The site on this target, the enamine deaminase RidA, poses a problem of mixed chemistry. Much of it is loop, where nonpolar proline rings lie among backbone groups, asparagines and charges of both signs. A binder must cover the nonpolar surface without leaving buried polar groups unpaired.

Target sequence: MAKITRTNPEGISKPFSNYSHVVTAEGAQKLVFCAGQVGADVDGKVLPPDDFDAQAKMVMANLTKALAAGGAKIADVTKITIYICNPHDVPKARGLLQTYFAGAAPASTLCILRGLANPNFLLEIEAIAAV

The starting design is a 90-residue helical minibinder: GIREIIRLIREGMKAVKGDEELKRKAIRAVRRDPELLRELVRSVNIAIEQGKSDNYLARTAFNRLSRYLYFEGDYEVSLKLYEAKPKIKV

This is the structural model for those sequences.
């Protein structure tokens, strides 16, 4: 079982949302790498291209399933990268950290991209977990 | 084509009645930037292939326009388009 430590060192500004600047996993038996999850259902149908909240719920459901396939939970996530496409969605993207990772502030990167592989994907989230 | 994109912009603008400046600026952006037009057409065509309604297509166009205008520095217009999306019922 990994020893997980979450820290925000002096000399770096306070995190802008519910994440940690540094997460360490000591003695991990397994690393779980999840491909980026998108707002598509089991048939690959893209959720509404203007509904960030609906796509985000699907992304988090898909990520939870991907983690579970590797034997991990959201609490085991050490690092995420959140990709969005509309800058106006930044507050909602930050809110996902509060909603889904409240008890386990992972290291986090948030990037605003010109687009994702399907132009109607509003966000994509990839994750690394340690168990 | 451009005529379909302009039609969808006009249809979506019904949800923000009285904002003729917003409509004019959105249509002008589509007319002056061929890359924006190609991106809008691609995004809309994918939604058409999935059987989506005209209101869904209009919201798709507004989302792409809001992103484009943000990066062009037209932040006020970008925000107005972003905020108009949920007023277009699907």
């Amino acid at each position: 079982m990994a020893k997980i430590t979450r820290t925000n060192p002096e000399g770096i500004s306070k995190p802008f949302s519910n994440y940690s600047h540094v997460v360490t996993a000591e003695g991990a038996q397994k690393l779980v790498f999840c491909a980026g999850q998108v707002g598509a259902d089991v048939d690959g149908k893209v959720l509404p291209p203007d509904d960030f909240d609906a796509q985000a719920k699907m992304v988090m459901a898909n990520l939870t399933k991907a983690l579970a396939a590797g034997g991990a939970k959201i609490a085991d996530v050490t690092k995420i990268t959140i990709y969005i496409c509309n800058p106006h969605d930044v507050p909602k993207a930050r809110g996902l950290l509060q909603t889904y990772f409240a008890g386990a502030a992972p290291a986090s990167t948030l990037c605003i991209l010109r687009g994702l592989a399907n132009p109607n994907f509003l966000l994509e989230i990839e994750a690394i977990a340690a168990v | 084509g451009i005529r379909e994109i302009i039609r969808l912009i006009r249809e979506g603008m019904k949800a923000v009645k009285g904002d003729e400046e917003l409509k004019r600026k959105a249509i002008r952006a589509v007319r002056r930037d061929p890359e924006l037009l190609r991106e809008l057409v691609r995004s809309v065509n994918i939604a058409i292939e999935q059987g989506k309604s005209d209101n869904y297509l209009a919201r798709t166009a507004f989302n792409r326009l809001s992103r484009y205008l943000y990066f062009e520095g037209d932040y006020e217009v970008s925000l107005k388009l972003y905020e108009a999306k949920p007023k277009i019922k699907v």

All structures and outcomes here come from structure prediction, and real binding may differ. Each round mutates the running best and is compared with it.

## Round 1: L79->D

L79->D leaves the ranking essentially unchanged. In binder helix 5, leucine rests against target H88, whereas aspartate only grazes it, so this packing seems to contribute little. The starting design remains the running best.

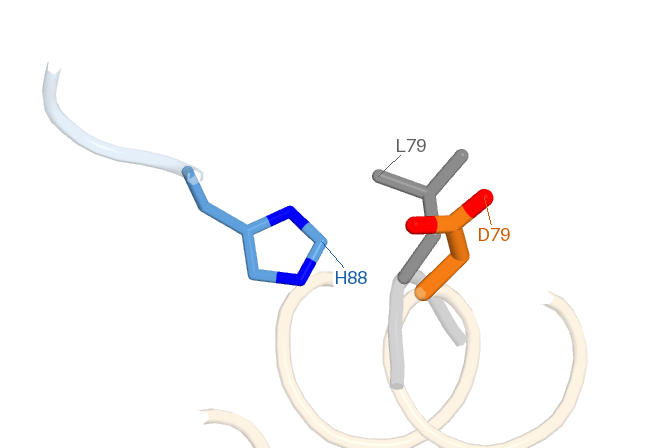
L79->D beside target H88, with the old side chain gray, the new one orange and target residues blue. Dashes in these pictures mark polar contacts in a single prediction; the text goes by what most predictions agree on, which may be fewer bonds.

## Round 2: R64->K

With R64->K, the design ranks better and becomes the running best. The helix 4 arginine hardly reaches target R114, but lysine lies against target P119 and hydrogen-bonds to its backbone, a plausible source of the gain.

Elsewhere, binder R67 now packs against target R114 despite their like charges, binder R42 loses its bond to the target A117 backbone, and binder K52 no longer sits near the like charge of target K45.

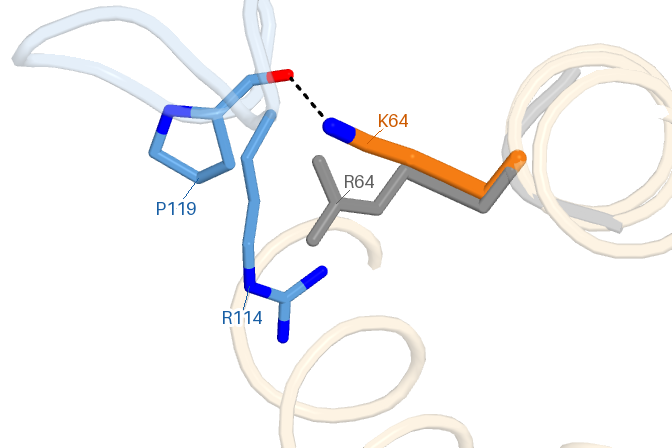
R64->K with target R114 and P119.

## Round 3: S66->R

S66->R ranks far worse and is dropped. Serine on helix 4 is placed to hydrogen-bond to target N86, while the arginine variant cannot be docked with confidence. A long, charged side chain may simply not fit here.

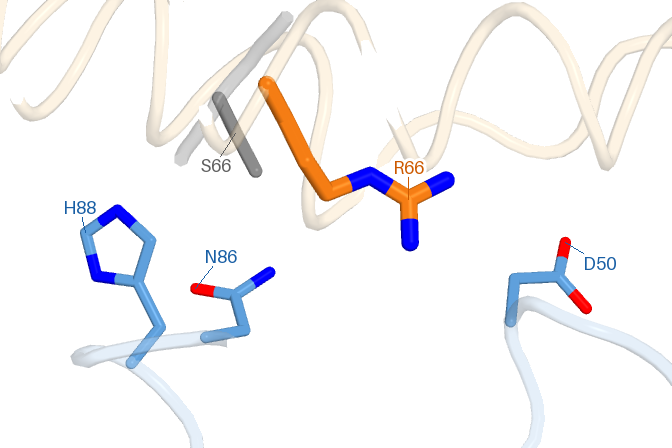
S66->R with target D50, N86 and H88.

## Round 4: R42->F

The modelled interface deteriorates with R42->F, so arginine stays. On helix 3, phenylalanine packs against target P119, which arginine only brushes in the running best. An aromatic ring on proline usually looks attractive, and the contacts do not explain this loss.

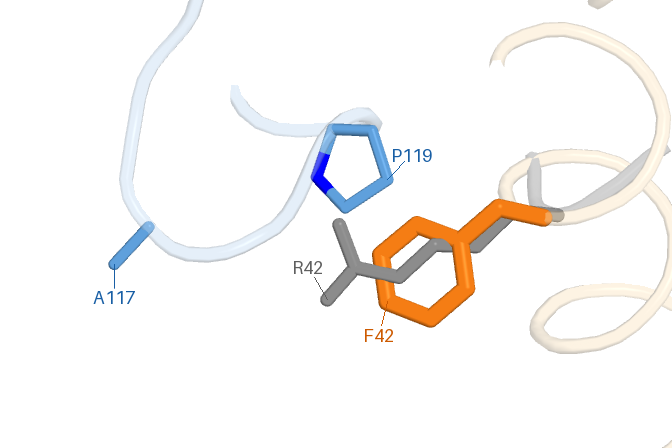
R42->F near target A117 and P119.

## Round 5: R59->Y

R59->Y is expected to reduce affinity sharply and is rejected. The helix 4 arginine packs against target D50 and forms a salt bridge with it; tyrosine keeps only the packing. Binder I88 gains contact with target P49 and D50, and binder R67 stops packing on target C85. The lost charge pair is the likeliest cause.

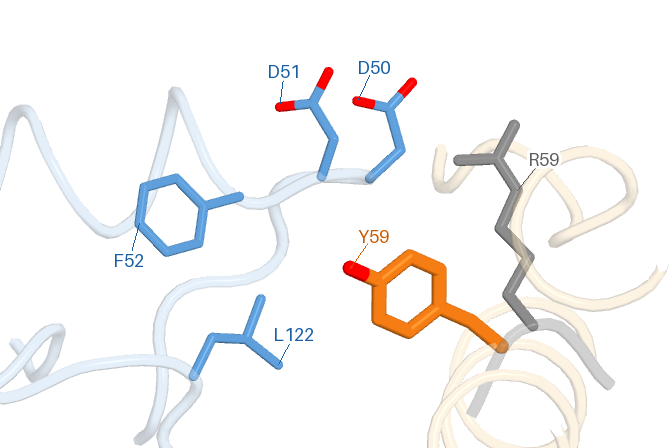
R59->Y with target D50, D51, F52 and L122.

## Round 6: I46->D/K64->L

Together, I46->D/K64->L rank far worse, and neither is kept. Binder I46, on helix 3, and K64 both lie against target P119, with lysine also bonding to its backbone. The variant has no reliable placement. Putting a charge beside the proline or removing the hydrogen-bond donor could each be responsible.

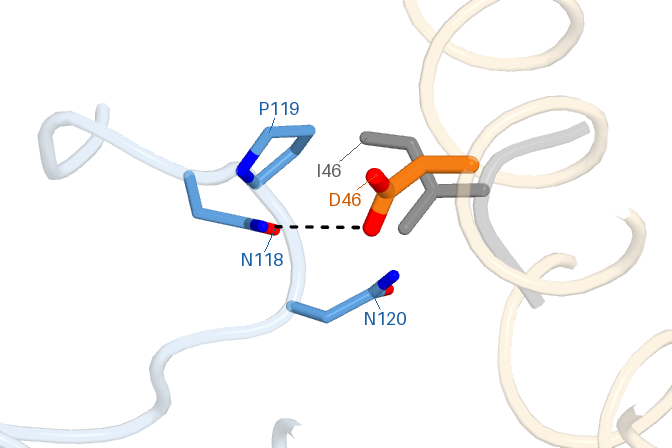
I46->D with target N118, P119 and N120.

## Round 7: E39->R/F71->Y

The modelled interface deteriorates badly with E39->R/F71->Y, and the pair is discarded. On helix 3, glutamate's salt bridge to target R114 gives way to two arginines pressed together. On helix 4, tyrosine packs against target P87 as phenylalanine does. Charge reversal is the natural suspect, although this round cannot separate the mutations.

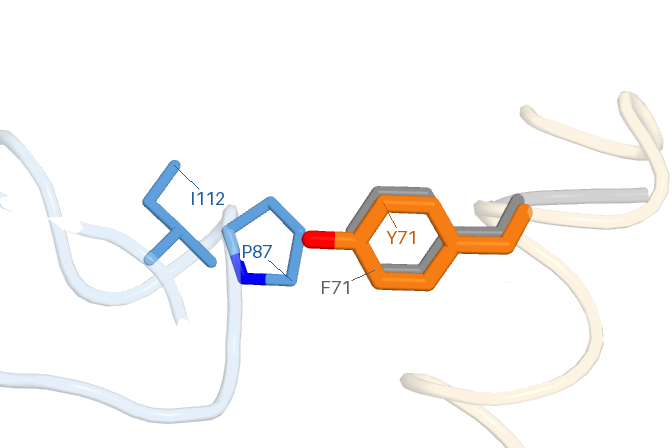
F71->Y with target P87 and I112.

## Round 8: Q50->D

Q50->D is expected to enhance affinity and joins the running best. The binder's helix 3 glutamine skims target K45 and V46, and aspartate skims only K45. Direct contacts do not account for the gain, though a negative charge near that lysine may help at a distance.

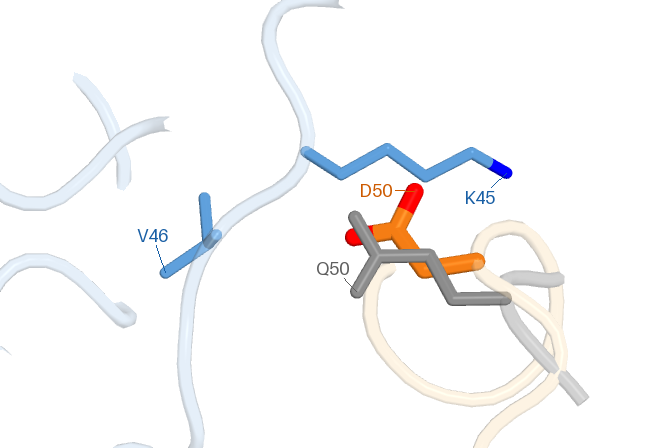
Binder Q50->D near target K45 and V46.

## Round 9: Y56->F

Y56->F ranks worse, so tyrosine remains. Both rings pack from helix 4 against target P48 and P49, but only tyrosine hydrogen-bonds to the backbone of target L47. Removing just the hydroxyl suggests that this position benefits from a polar contact as well as a ring.

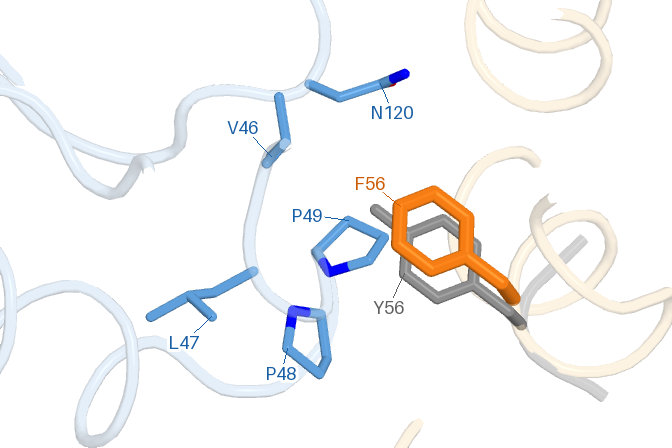
Y56->F with target V46, L47, P48, P49 and N120.

## Round 10: S78->Y

A steep fall in rank follows S78->Y, which is set aside. The helix 5 serine hydrogen-bonds to target H88, and with tyrosine no dependable complex emerges. The ring is probably too bulky for so close an approach.

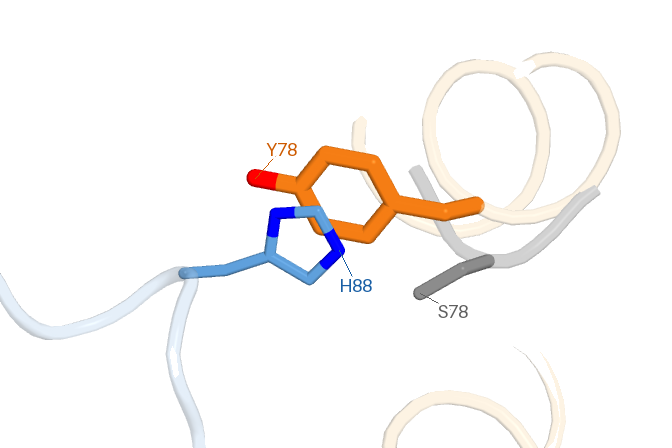
S78->Y beside target H88, with the variant laid onto the earlier design's pose.

## Round 11: S43->I

S43->I ranks much worse and is not retained. This helix 3 serine lies close enough to target N120 for a backbone hydrogen bond, while the isoleucine variant has no convincing binding mode. A larger, branched side chain may prevent the backbone from coming so near.

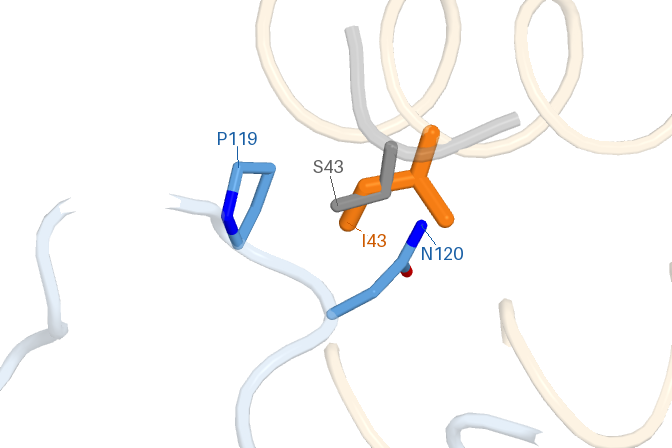
S43->I with target P119 and N120.

## Round 12: I46->K

Predicted affinity drops greatly with I46->K, so isoleucine stays. Lysine packs against target N118 instead of P119, and a hydrogen bond regained between binder S66 and target N86 does not compensate. The proline appears to favor a nonpolar neighbor here, consistent with the aspartate variant in round 6.

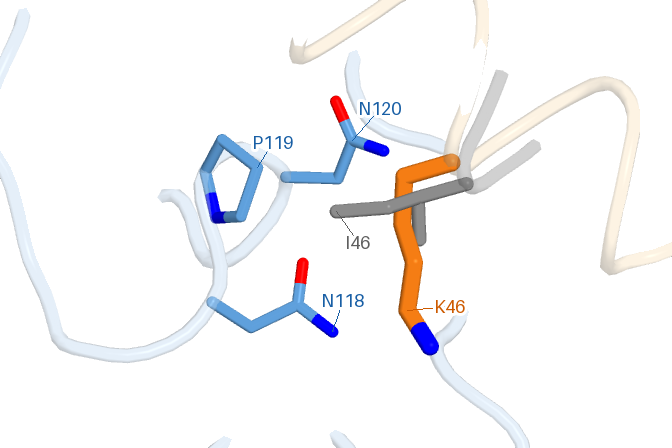
I46->K with target N118, P119 and N120.

## Round 13: K52->Y/Y56->H

The modelled interface improves greatly with K52->Y/Y56->H, giving a new running best. In the loop before binder helix 4, tyrosine keeps lysine's hydrogen bond to the target V46 backbone and adds packing against target K45, L47, P48 and P49. Histidine at 56 still packs on P48, but trades contact with L47 and P49 for packing and a hydrogen bond with target D50.

Elsewhere, binder S66 bonds to target N86, and binder K64 stops packing on target P119. The two rings seem to share the target loop well, but neither alone can be credited.

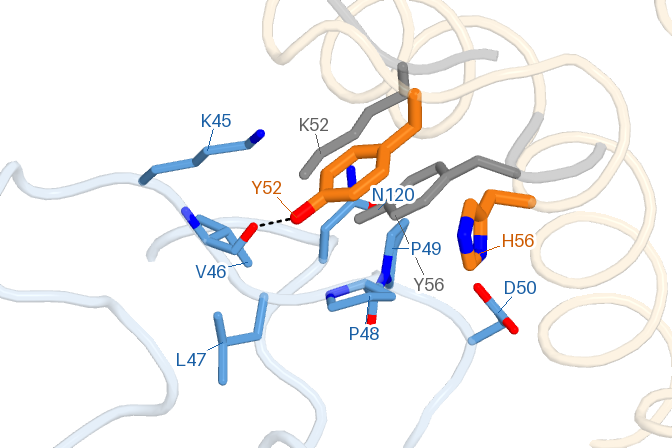
K52->Y/Y56->H with target K45, V46, L47, P48, P49, D50 and N120.

## Round 14: Y70->E

Y70->E ranks worse and is dropped. Glutamate on helix 4 still touches target P87, but presumably covers it less well than a ring. Across the interface, binder E39 loses its salt bridge to target R114, and binder N63 and S66 lose hydrogen bonds to target N86. New contacts from binder R42 to the target A117 backbone and from binder S43 to target P119 do not offset this.

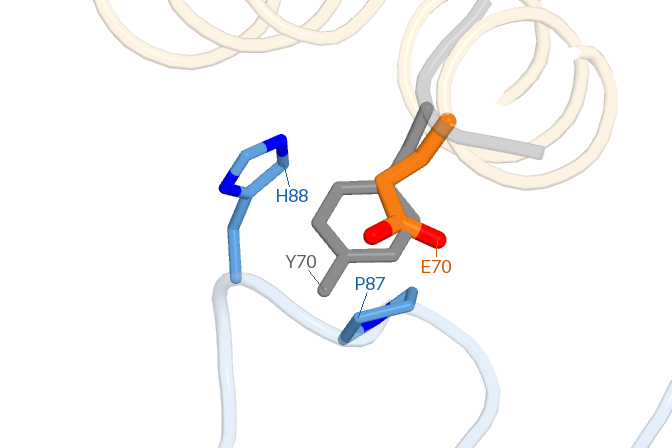
Y70->E with target P87 and H88.

## Round 15: Y52->L

Y52->L is expected to reduce affinity, and tyrosine is retained. Leucine still covers target P48 and P49, but gives up the packing on K45 and L47 and the bond to the V46 backbone. Tyrosine's reach and polar tip both seem useful.

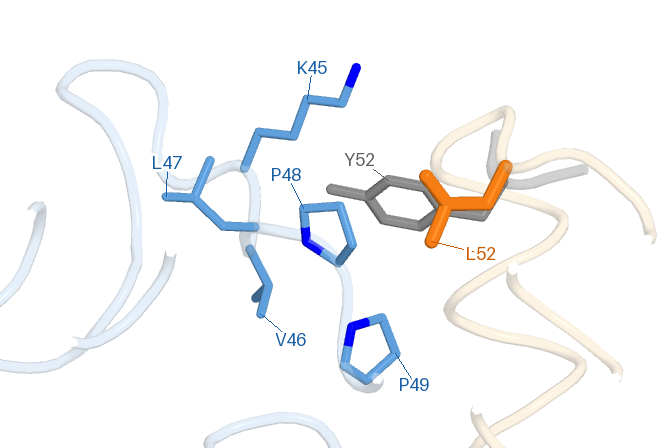
Y52->L with target K45, V46, L47, P48 and P49.

## Round 16: S78->K/K85->N

S78->K/K85->N ranks far below the running best, which stands. On binder helix 5, S78 bonds to target H88, while K85 only just reaches target D50. The variant's placement is uncertain. Crowding at 78 would agree with round 10, but losing lysine's charge may also matter.

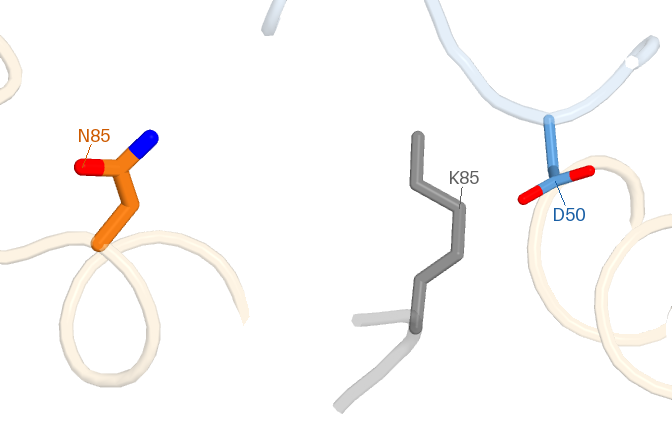
Binder K85->N near target D50, with the variant laid onto the earlier design's pose.

## Round 17: R67->Q

R67->Q makes no clear difference to the ranking, so the running best keeps arginine. That helix 4 residue bonds to the backbones of target C85 and L113 and packs against C85, N86 and the like-charged R114. Glutamine keeps the packing on C85 and N86 and bonds to the R114 backbone instead, while binder S66 loses its bond to N86. Relief of repulsion may balance the lost contacts.

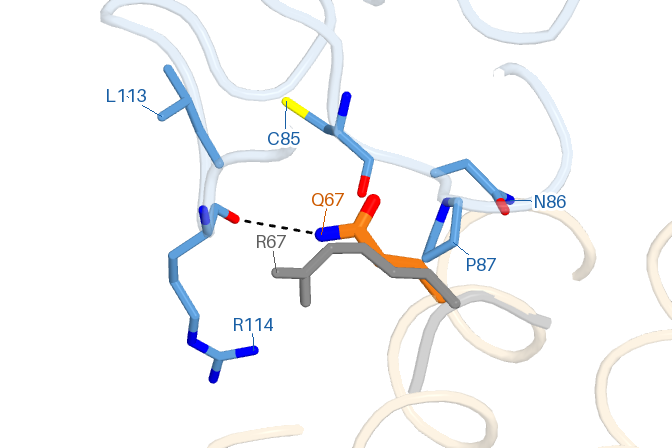
R67->Q with target C85, N86, P87, L113 and R114.

## Round 18: K64->P

With K64->P the modelled interface deteriorates severely, and lysine stays. The hydrogen bond to the target P119 backbone disappears, and proline makes no consistent target contact. Binder N63 and R67 also lose a backbone bond and packing, respectively, with target N86. Proline lacks a backbone NH and may distort helix 4.

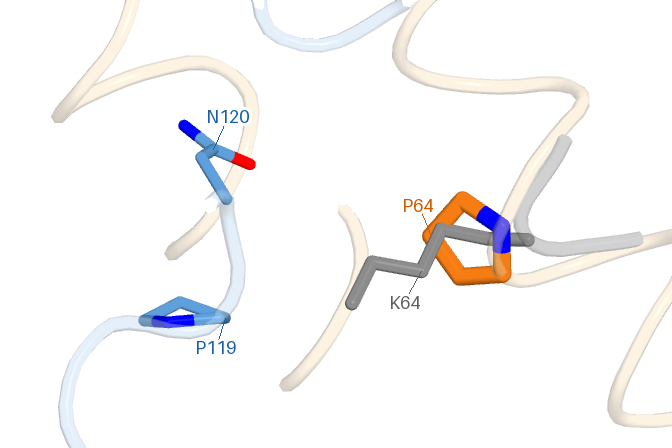
K64->P with target P119 and N120.

## Round 19: Y70->V/S78->Y

Y70->V/S78->Y ranks much worse and is rejected. It replaces the binder ring on target P87 and the serine bonded to target H88, and no trustworthy pose results. S78->Y was very damaging alone in round 10, so valine's own effect cannot be judged.

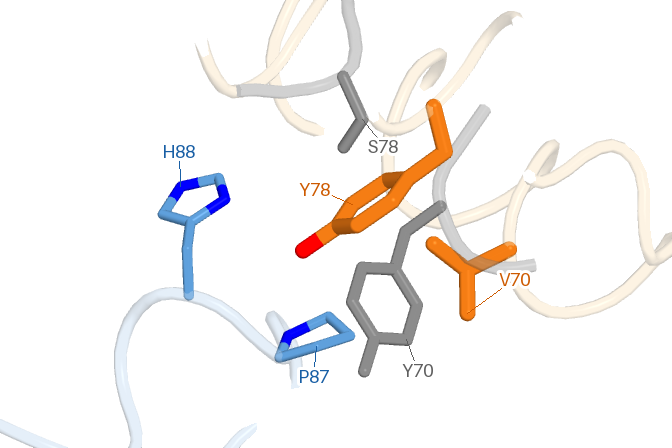
Y70->V/S78->Y with target P87 and H88.

## The final design and the site's preferences

The overall best is the design from round 13, carrying Q50->D/K52->Y/Y56->H/R64->K. It ranks far better than the start, and its interface is predicted with confidence.

Final sequence: GIREIIRLIREGMKAVKGDEELKRKAIRAVRRDPELLRELVRSVNIAIEDGYSDNHLARTAFNKLSRYLYFEGDYEVSLKLYEAKPKIKV

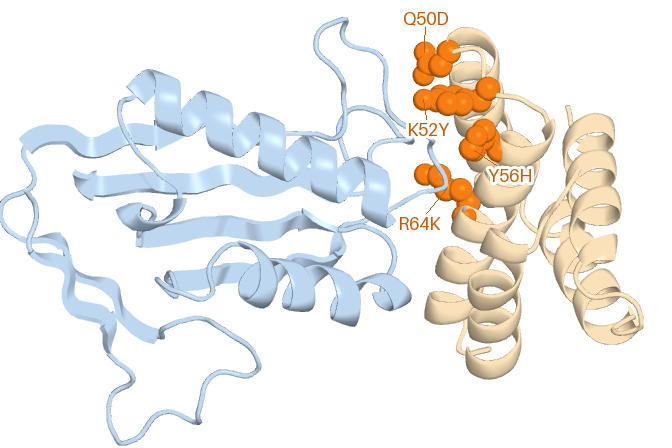
The whole final complex, with the target pale blue, the binder pale orange and side chains that differ from the start as orange spheres.

The predictions favor rings with polar groups at binder 52 and 56, against the target loop from K45 to D50, with binder R59 pairing with that aspartate. Around target P119, they favor nonpolar isoleucine at binder 46 and lysine at 64 to reach the backbone. Target P87 is covered by binder Y70 and F71, and target N86 by a polar network involving binder N63 and S66. Acidic residues appear to suit binder 39, opposite target R114, and binder 50, near target K45, though the evidence is less direct.

Binder 67 and 79 tolerate the replacements tried. The predictions disfavor bulk in place of the serines at binder 43, 66 and 78, charge at 46, an acid at 70, phenylalanine at 42 and proline at 64, as well as giving up a salt bridge or hydrogen bond for packing alone.